# Substitutions in a nanobody against a carrier domain-containing protein

The target is a carrier domain-containing protein: MSDILKKLQPIFQDIFEDDELLITAESNAATVEDWDSLAHITLIFAIEQEFEIKFALGELEAMKNVGDMVELMQTKLSE

The starting nanobody, numbered sequentially along its chain: DVQLVESGGGLVQPGGSLRLSCAASGRLSSDYFMGWFRQAPGKEREFIGAIQLSGGGLYYAVSEKGRFTISRDNSKNTLYLQMNSLRPEDTAVYYCAAIRISQRGGWRLIIQYWGQGTLVTVSS

The predicted pose of the binder on its target:
Amino acid sequence: MSDILKKLQPIFQDIFEDDELLITAESNAATVEDWDSLAHITLIFAIEQEFEIKFALGELEAMKNVGDMVELMQTKLSE
Amino acid sequence: DVQLVESGGGLVQPGGSLRLSCAASGRLSSDYFMGWFRQAPGKEREFIGAIQLSGGGLYYAVSEKGRFTISRDNSKNTLYLQMNSLRPEDTAVYYCAAIRISQRGGWRLIIQYWGQGTLVTVSS
Repeated sequence: MSDILKKLQPIFQDIFEDDELLITAESNAATVEDWDSLAHITLIFAIEQEFEIKFALGELEAMKNVGDMVELMQTKLSE
Repeated sequence: DVQLVESGGGLVQPGGSLRLSCAASGRLSSDYFMGWFRQAPGKEREFIGAIQLSGGGLYYAVSEKGRFTISRDNSKNTLYLQMNSLRPEDTAVYYCAAIRISQRGGWRLIIQYWGQGTLVTVSS
């Protein structure tokens, strides 16, 4: 599990109110219960604040799963 | 207190366009989002999208991508929803909302204020 993916676990667990939730690179709104658009906004904002990064609209629209999110985060954190 | 008042709803033919407005009375801090929701008859309320008041970050629900555009006029404290290529399934009451995301005891999304709603009917 990548270091970023490990750091994402408590954020997801907090927002989805499930401290046993395990997120993988394949996780997305279809595989995670209650991942609706409002949960999505909350999640993105929390990540932007915790990691001090900013996602562009096109990047958000292109994400298909948490794996894509981690790759994008790796790029932004190395800048 | 903040009051949100939607306007611009009405009857429109399929393929048409409509611009909704939401006027906010009072001041929202820069850490709020303003957003649009809709509720079709017999369905649950659906998020359309939001704009962050600080920096103008835009967030859209996946399902209506490309037809709807959210914008804001800071000088008039007004949120807009431009709707193009309207279809009968877009018929709904459209709501403006003030949204706060807070980290006090965990990340939480709070709908702080709701507007009264404006009806959009798409019908020939």

All structures and binding outcomes here are computational predictions, not measurements.

## 1. What does G55D do in CDR2?

G55D improves predicted binding and becomes the incumbent, the best design so far. The binder's Gly55 has no consistent partner, whereas aspartate forms a salt bridge with target Lys54, which also gains a hydrogen bond from binder Tyr59. These gains apparently outweigh the hydrogen bonds lost between CDR3 and the target's Glu50 and Asp14.

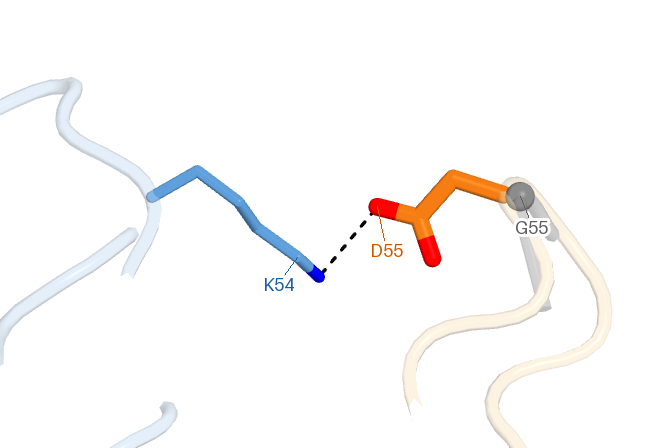
G55D beside target Lys54, with the old residue in gray, the new one in orange and the target in blue. Only one of the repeated predictions is pictured each time, with dashes for its possible hydrogen bonds; the text counts only contacts that most of the models share.

## 2. How does W107H fare in CDR3?

Computed binding goes down sharply with W107H. The binder's Trp107 lies against target Ile15, Phe45, Ala46, Gln49 and Glu50, hydrogen-bonds to Glu50 and makes a backbone hydrogen bond with Asp14. With histidine, no reliable complex emerges, perhaps because the smaller, more polar ring cannot cover that surface.

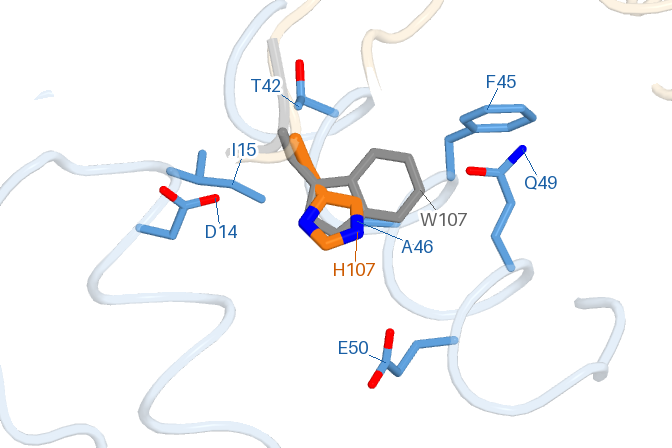
W107H among target residues including Ile15, Phe45 and Glu50.

## 3. What about a positive charge, W107K?

W107K comes out far behind in the prediction. Lysine could in principle pair with target Glu50, but the binder has no dependable placement. A flexible, charged chain seems a poor replacement for tryptophan's broad face.

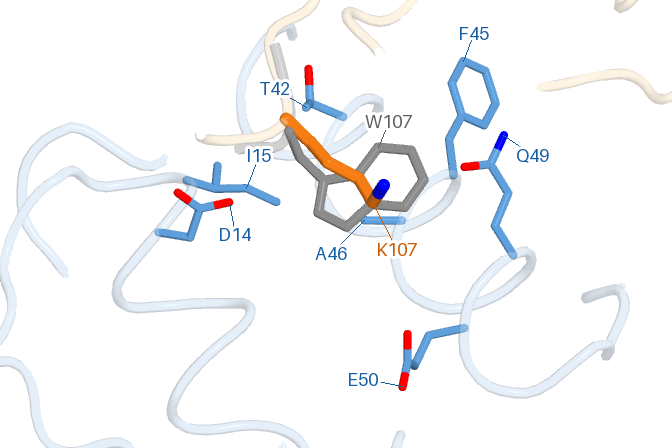
W107K near target Asp14, Phe45 and Glu50.

## 4. What happens with L109N in CDR3?

L109N is expected to reduce affinity greatly. The binder's Leu109 touches target Leu38 and Ile41, while asparagine, similar in size but polar, finds no lasting contact. The binder shifts, and its Phe47 leaves target Leu38. This patch probably needs a nonpolar partner.

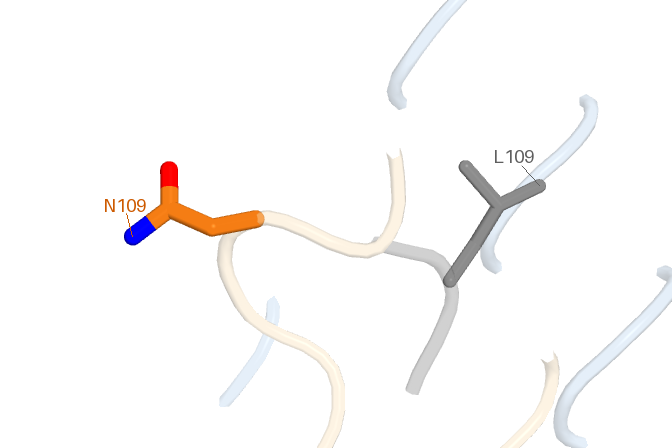
L109N, with the old binder overlaid on the new pose.

## 5. How does a branched side chain, W107T, compare?

Predicted binding is much reduced by W107T, and the binding arrangement becomes uncertain. Threonine is presumably too short to span target Ile15, Ala46 and Gln49 as tryptophan does.

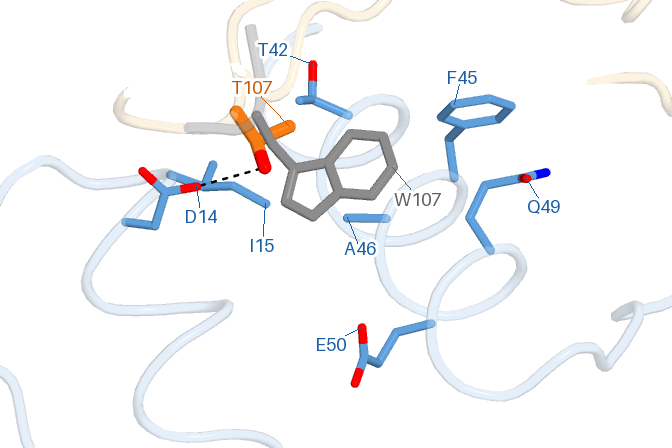
W107T with target residues including Ile15, Ala46 and Gln49.

## 6. What does Y59I change in CDR2?

Y59I sends computed binding steeply down. Isoleucine keeps the binder's contacts with target Ile41 and Ile44, but loses tyrosine's reach to Leu60 and its hydrogen bonds to Glu48 and Lys54. Hydrophobicity alone appears insufficient where a nonpolar patch borders charged residues.

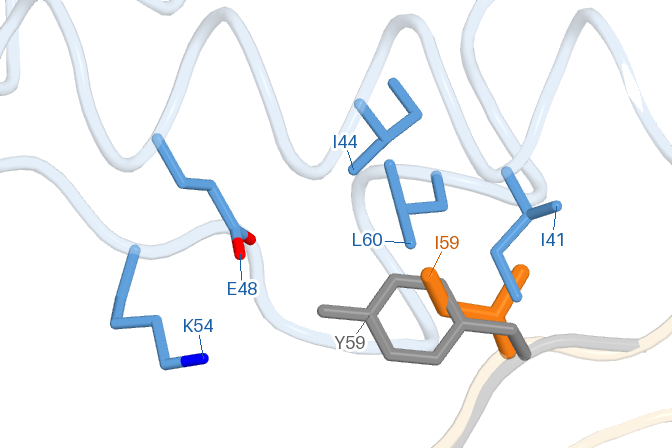
Y59I amid target Ile41, Ile44, Glu48, Lys54 and Leu60.

## 7. How do F33Y/Q103R fare together?

F33Y/Q103R comes out ahead in the prediction and joins G55D in the incumbent. In CDR1, Tyr33 rests on target Phe45 just as phenylalanine does. In CDR3, Gln103 only grazes target Glu50, whereas the longer, positive arginine forms a salt bridge with it.

Nearby, binder Tyr59 adds packing against target Phe45 and Glu48, and binder Ile101 trades target Ile41 and Thr42 for Ala46. Because the substitutions arrive together, neither can take sole credit.

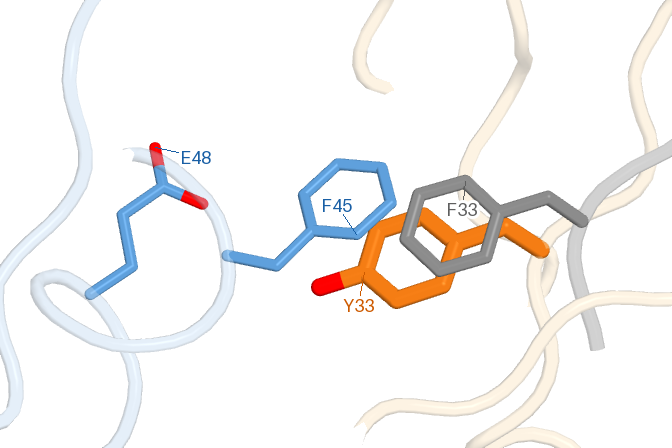
F33Y next to target Phe45 and Glu48.

## 8. What is the effect of Y59T?

With Y59T, predicted binding is heavily reduced. The incumbent's Tyr59 contacts target Ile41, Ile44, Phe45 and Leu60 while hydrogen-bonding to Glu48 and Lys54. Threonine yields no trustworthy complex. It has a hydroxyl too, but probably cannot reach the same partners without the ring.

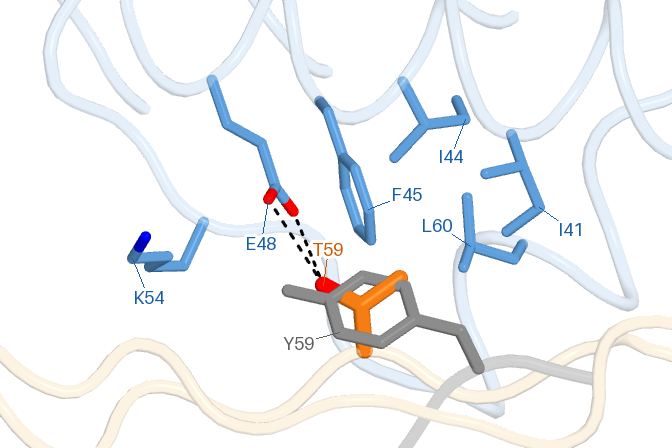
Y59T with target residues including Ile44, Glu48 and Lys54.

## 9. Where does R103Y leave the design?

R103Y leaves predicted binding essentially unchanged, so the incumbent keeps Arg103. Tyrosine gives up the salt bridge to target Glu50 and makes no stable contact in return. That suggests the bridge contributes little, however attractive it looks.

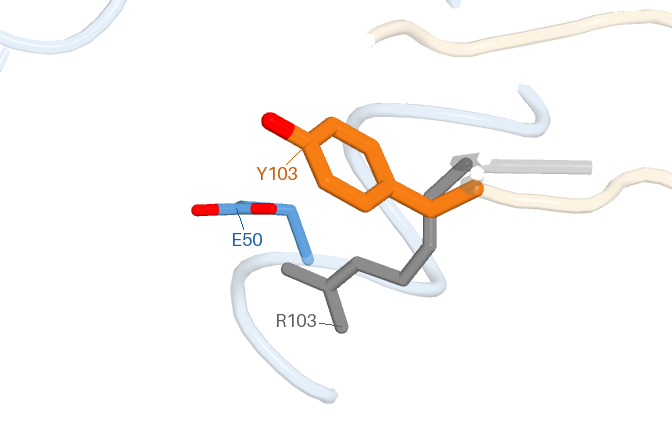
R103Y beside target Glu50.

## 10. What follows from I101H in CDR3?

I101H falls far behind the incumbent in the prediction. The binder's Ile101 sits against target Phe45 and Ala46, but histidine does not settle on the target. The binder moves, and its Gln52 and Asp55 lose target Lys54. A polar ring on this nonpolar spot seems to disturb even a separate loop.

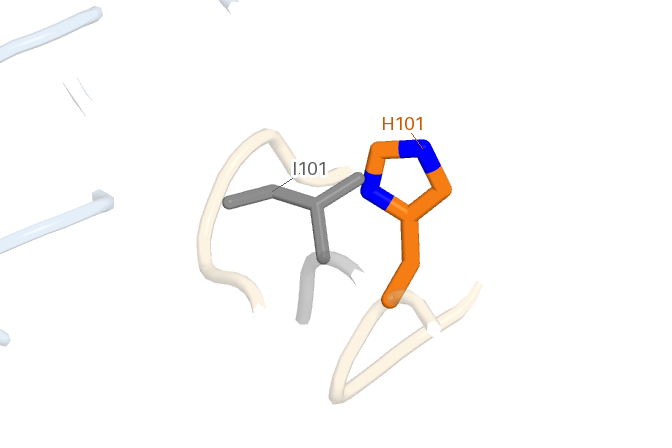
I101H, with the old binder superimposed on the new pose.

## 11. How does an amide, Y59Q, compare?

A large loss of affinity is expected from Y59Q, and the binder cannot be placed with confidence. Glutamine can form hydrogen bonds, but it lacks the aromatic surface that tyrosine lays against target Ile41, Ile44 and Phe45, which may explain the loss.

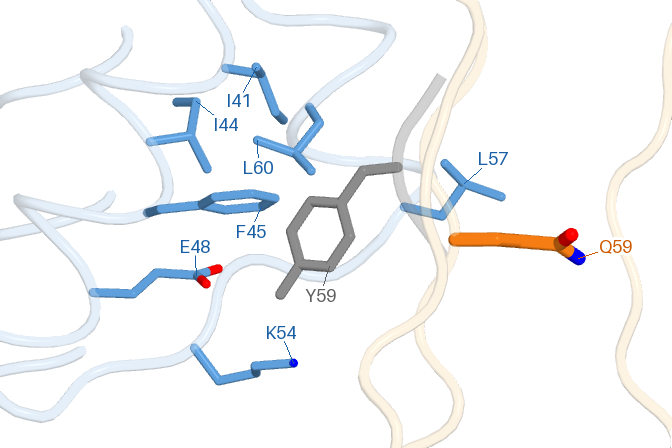
Y59Q laid onto the earlier pose, near target Ile41, Phe45, Glu48 and Lys54.

## 12. What do the charges in Y59E/G106R do?

Computed binding goes far down for Y59E/G106R. The binder's Gly106 only brushes target Asp14, while arginine makes salt bridges with Asp14 and Asp19 and a hydrogen bond to the backbone of Gln13. Yet binder Glu59 holds none of tyrosine's contacts, and the pose changes. The other Tyr59 substitutions make Y59E the likelier cause, though G106R is not tested alone.

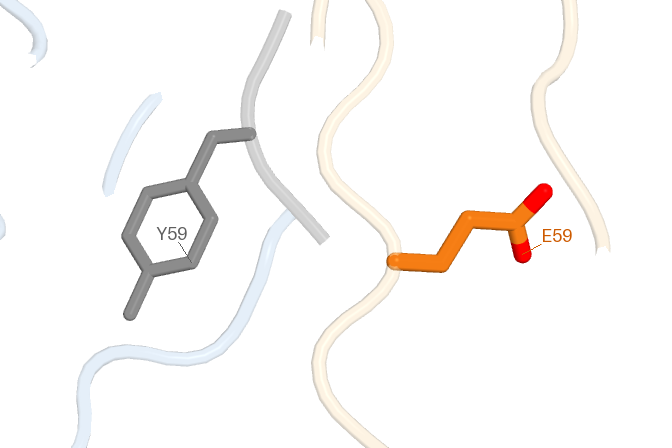
Y59E, with the old binder laid over the new pose.

## 13. What comes of Y33H/I101Y?

Y33H/I101Y strongly reduces predicted binding and gives no well-defined complex. The binder's Tyr33 and Ile101 both meet target Phe45 in the incumbent. Histidine may cover it less well, or tyrosine may crowd the space that isoleucine fills, but this design cannot separate the effects.

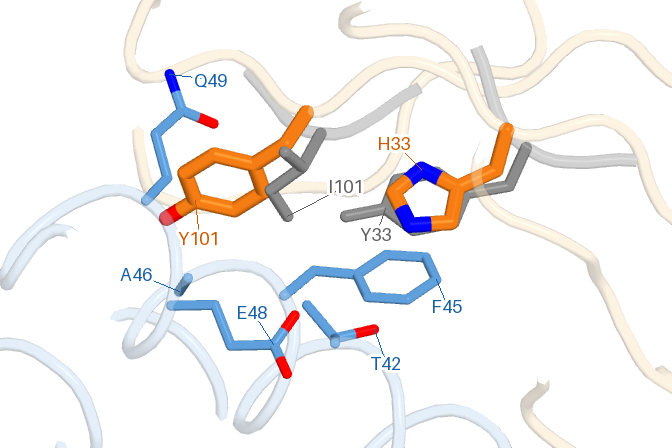
Y33H/I101Y around target Thr42, Phe45, Ala46, Glu48 and Gln49.

## 14. How does I99M affect the design?

I99M is expected to enhance affinity and is carried into the incumbent. Isoleucine and methionine at this CDR3 position both only skim target Phe45, so the contacts do not explain the gain.

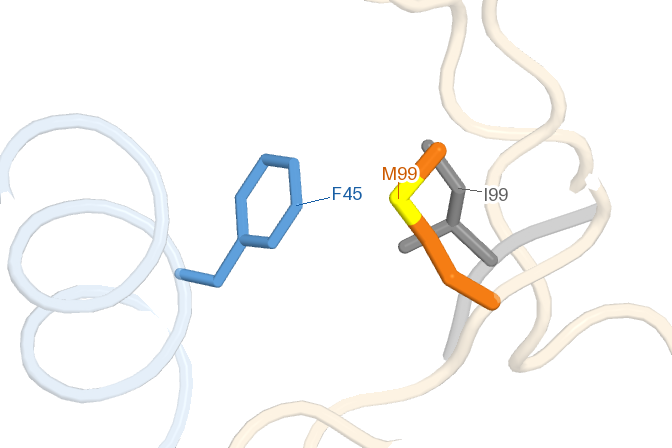
I99M near target Phe45.

## 15. What about a shorter amide, Q52N?

Predicted binding holds about level with Q52N, and the incumbent stands. In CDR2, Gln52 hydrogen-bonds to target Lys54, which asparagine scarcely reaches. The bond looks dispensable, perhaps because binder Asp55 and Tyr59 also engage that lysine.

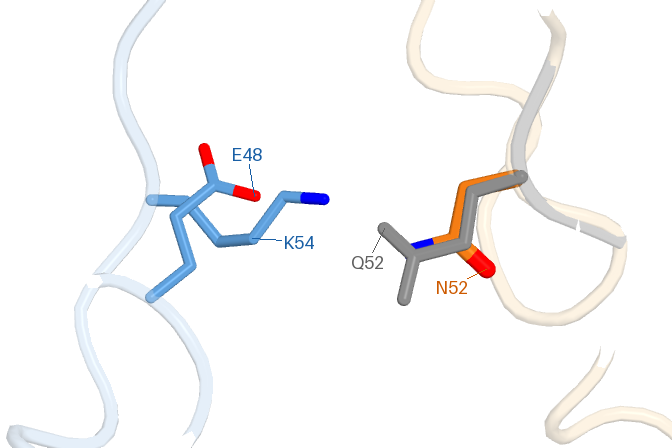
Q52N beside target Glu48 and Lys54.

## 16. How does I101S turn out?

I101S brings a steep fall in computed binding and leaves the binder's position unresolved. Small, polar serine probably cannot replace isoleucine against target Phe45 and Ala46. Like the histidine design, this points to a need for well-fitting nonpolar bulk.

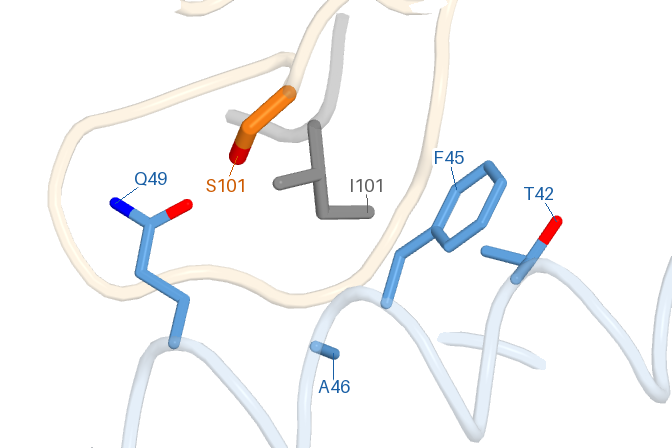
I101S laid onto the earlier pose, by target Thr42, Phe45, Ala46 and Gln49.

## 17. What does an acid, Q52D, bring?

Q52D roughly ties with the incumbent in the prediction and is not kept. Aspartate turns the hydrogen bond with target Lys54 into a salt bridge. With binder Asp55 already paired to that lysine, another negative charge may have little to add.

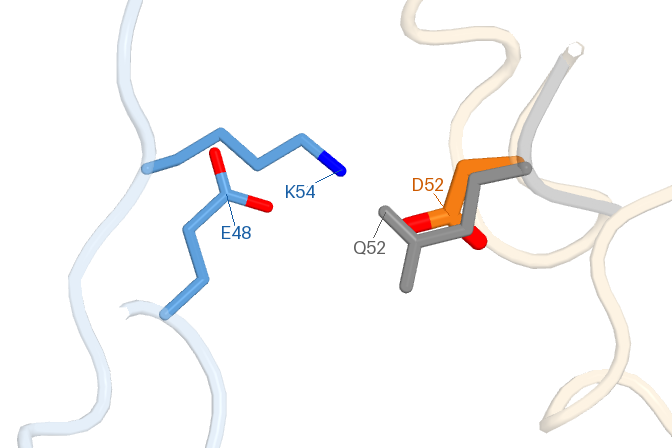
Q52D next to target Glu48 and Lys54.

## 18. How does another aromatic, W107Y, compare?

W107Y reduces predicted binding, though less severely than the other substitutions here. Tyrosine retains contact with target Ile11, Ile15, Ala46 and Glu50 and adds a hydrogen bond to Glu50. It loses tryptophan's contact with Gln49 and the backbone hydrogen bond with Asp14. A fairly large aromatic seems to do part of the job.

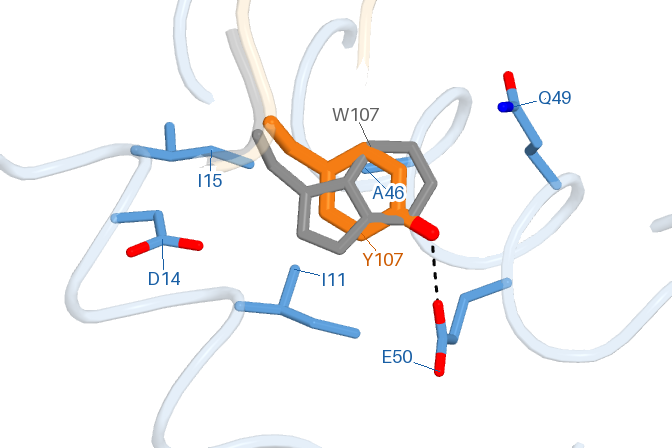
W107Y among target Ile11, Asp14, Ile15, Ala46, Gln49 and Glu50.

## What does this target want from a binder?

The best design carries F33Y/G55D/I99M/Q103R, has a confidently modelled interface and comes out far ahead of the start in the prediction.

Its sequence: DVQLVESGGGLVQPGGSLRLSCAASGRLSSDYYMGWFRQAPGKEREFIGAIQLSDGGLYYAVSEKGRFTISRDNSKNTLYLQMNSLRPEDTAVYYCAAMRISRRGGWRLIIQYWGQGTLVTVSS

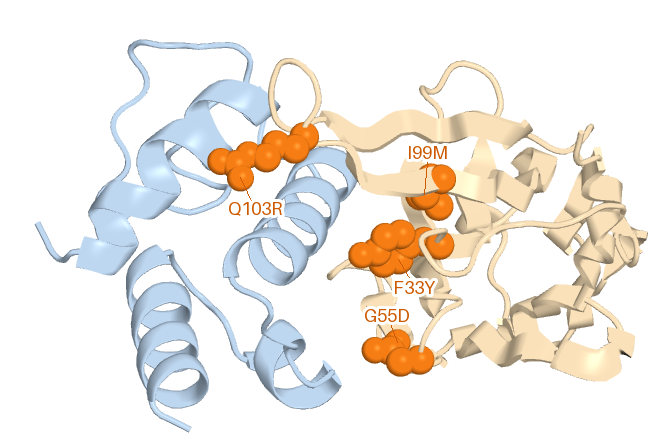
The final complex, with the target in pale blue, the binder in pale orange and side chains that differ from the start as orange spheres.

The predictions favor close nonpolar coverage of the target's helices. On the binder, that means a broad tryptophan at 107, aliphatic side chains at 101 and 109, and a tyrosine at 59 that combines ring packing with hydrogen bonds. Binder Tyr33 also covers target Phe45. The framework's Phe37, Phe47 and Tyr60 touch the target too, though their importance is untested.

Around this core, the predictions favor an aspartate at binder position 55, facing target Lys54, and a methionine at 99. Positions 52 and 103 tolerate the alternatives tried, so a salt bridge does not automatically improve computed binding. What the predictions argue against is shrinking the side chains at 59 and 107, or putting polar ones at 101 and 109.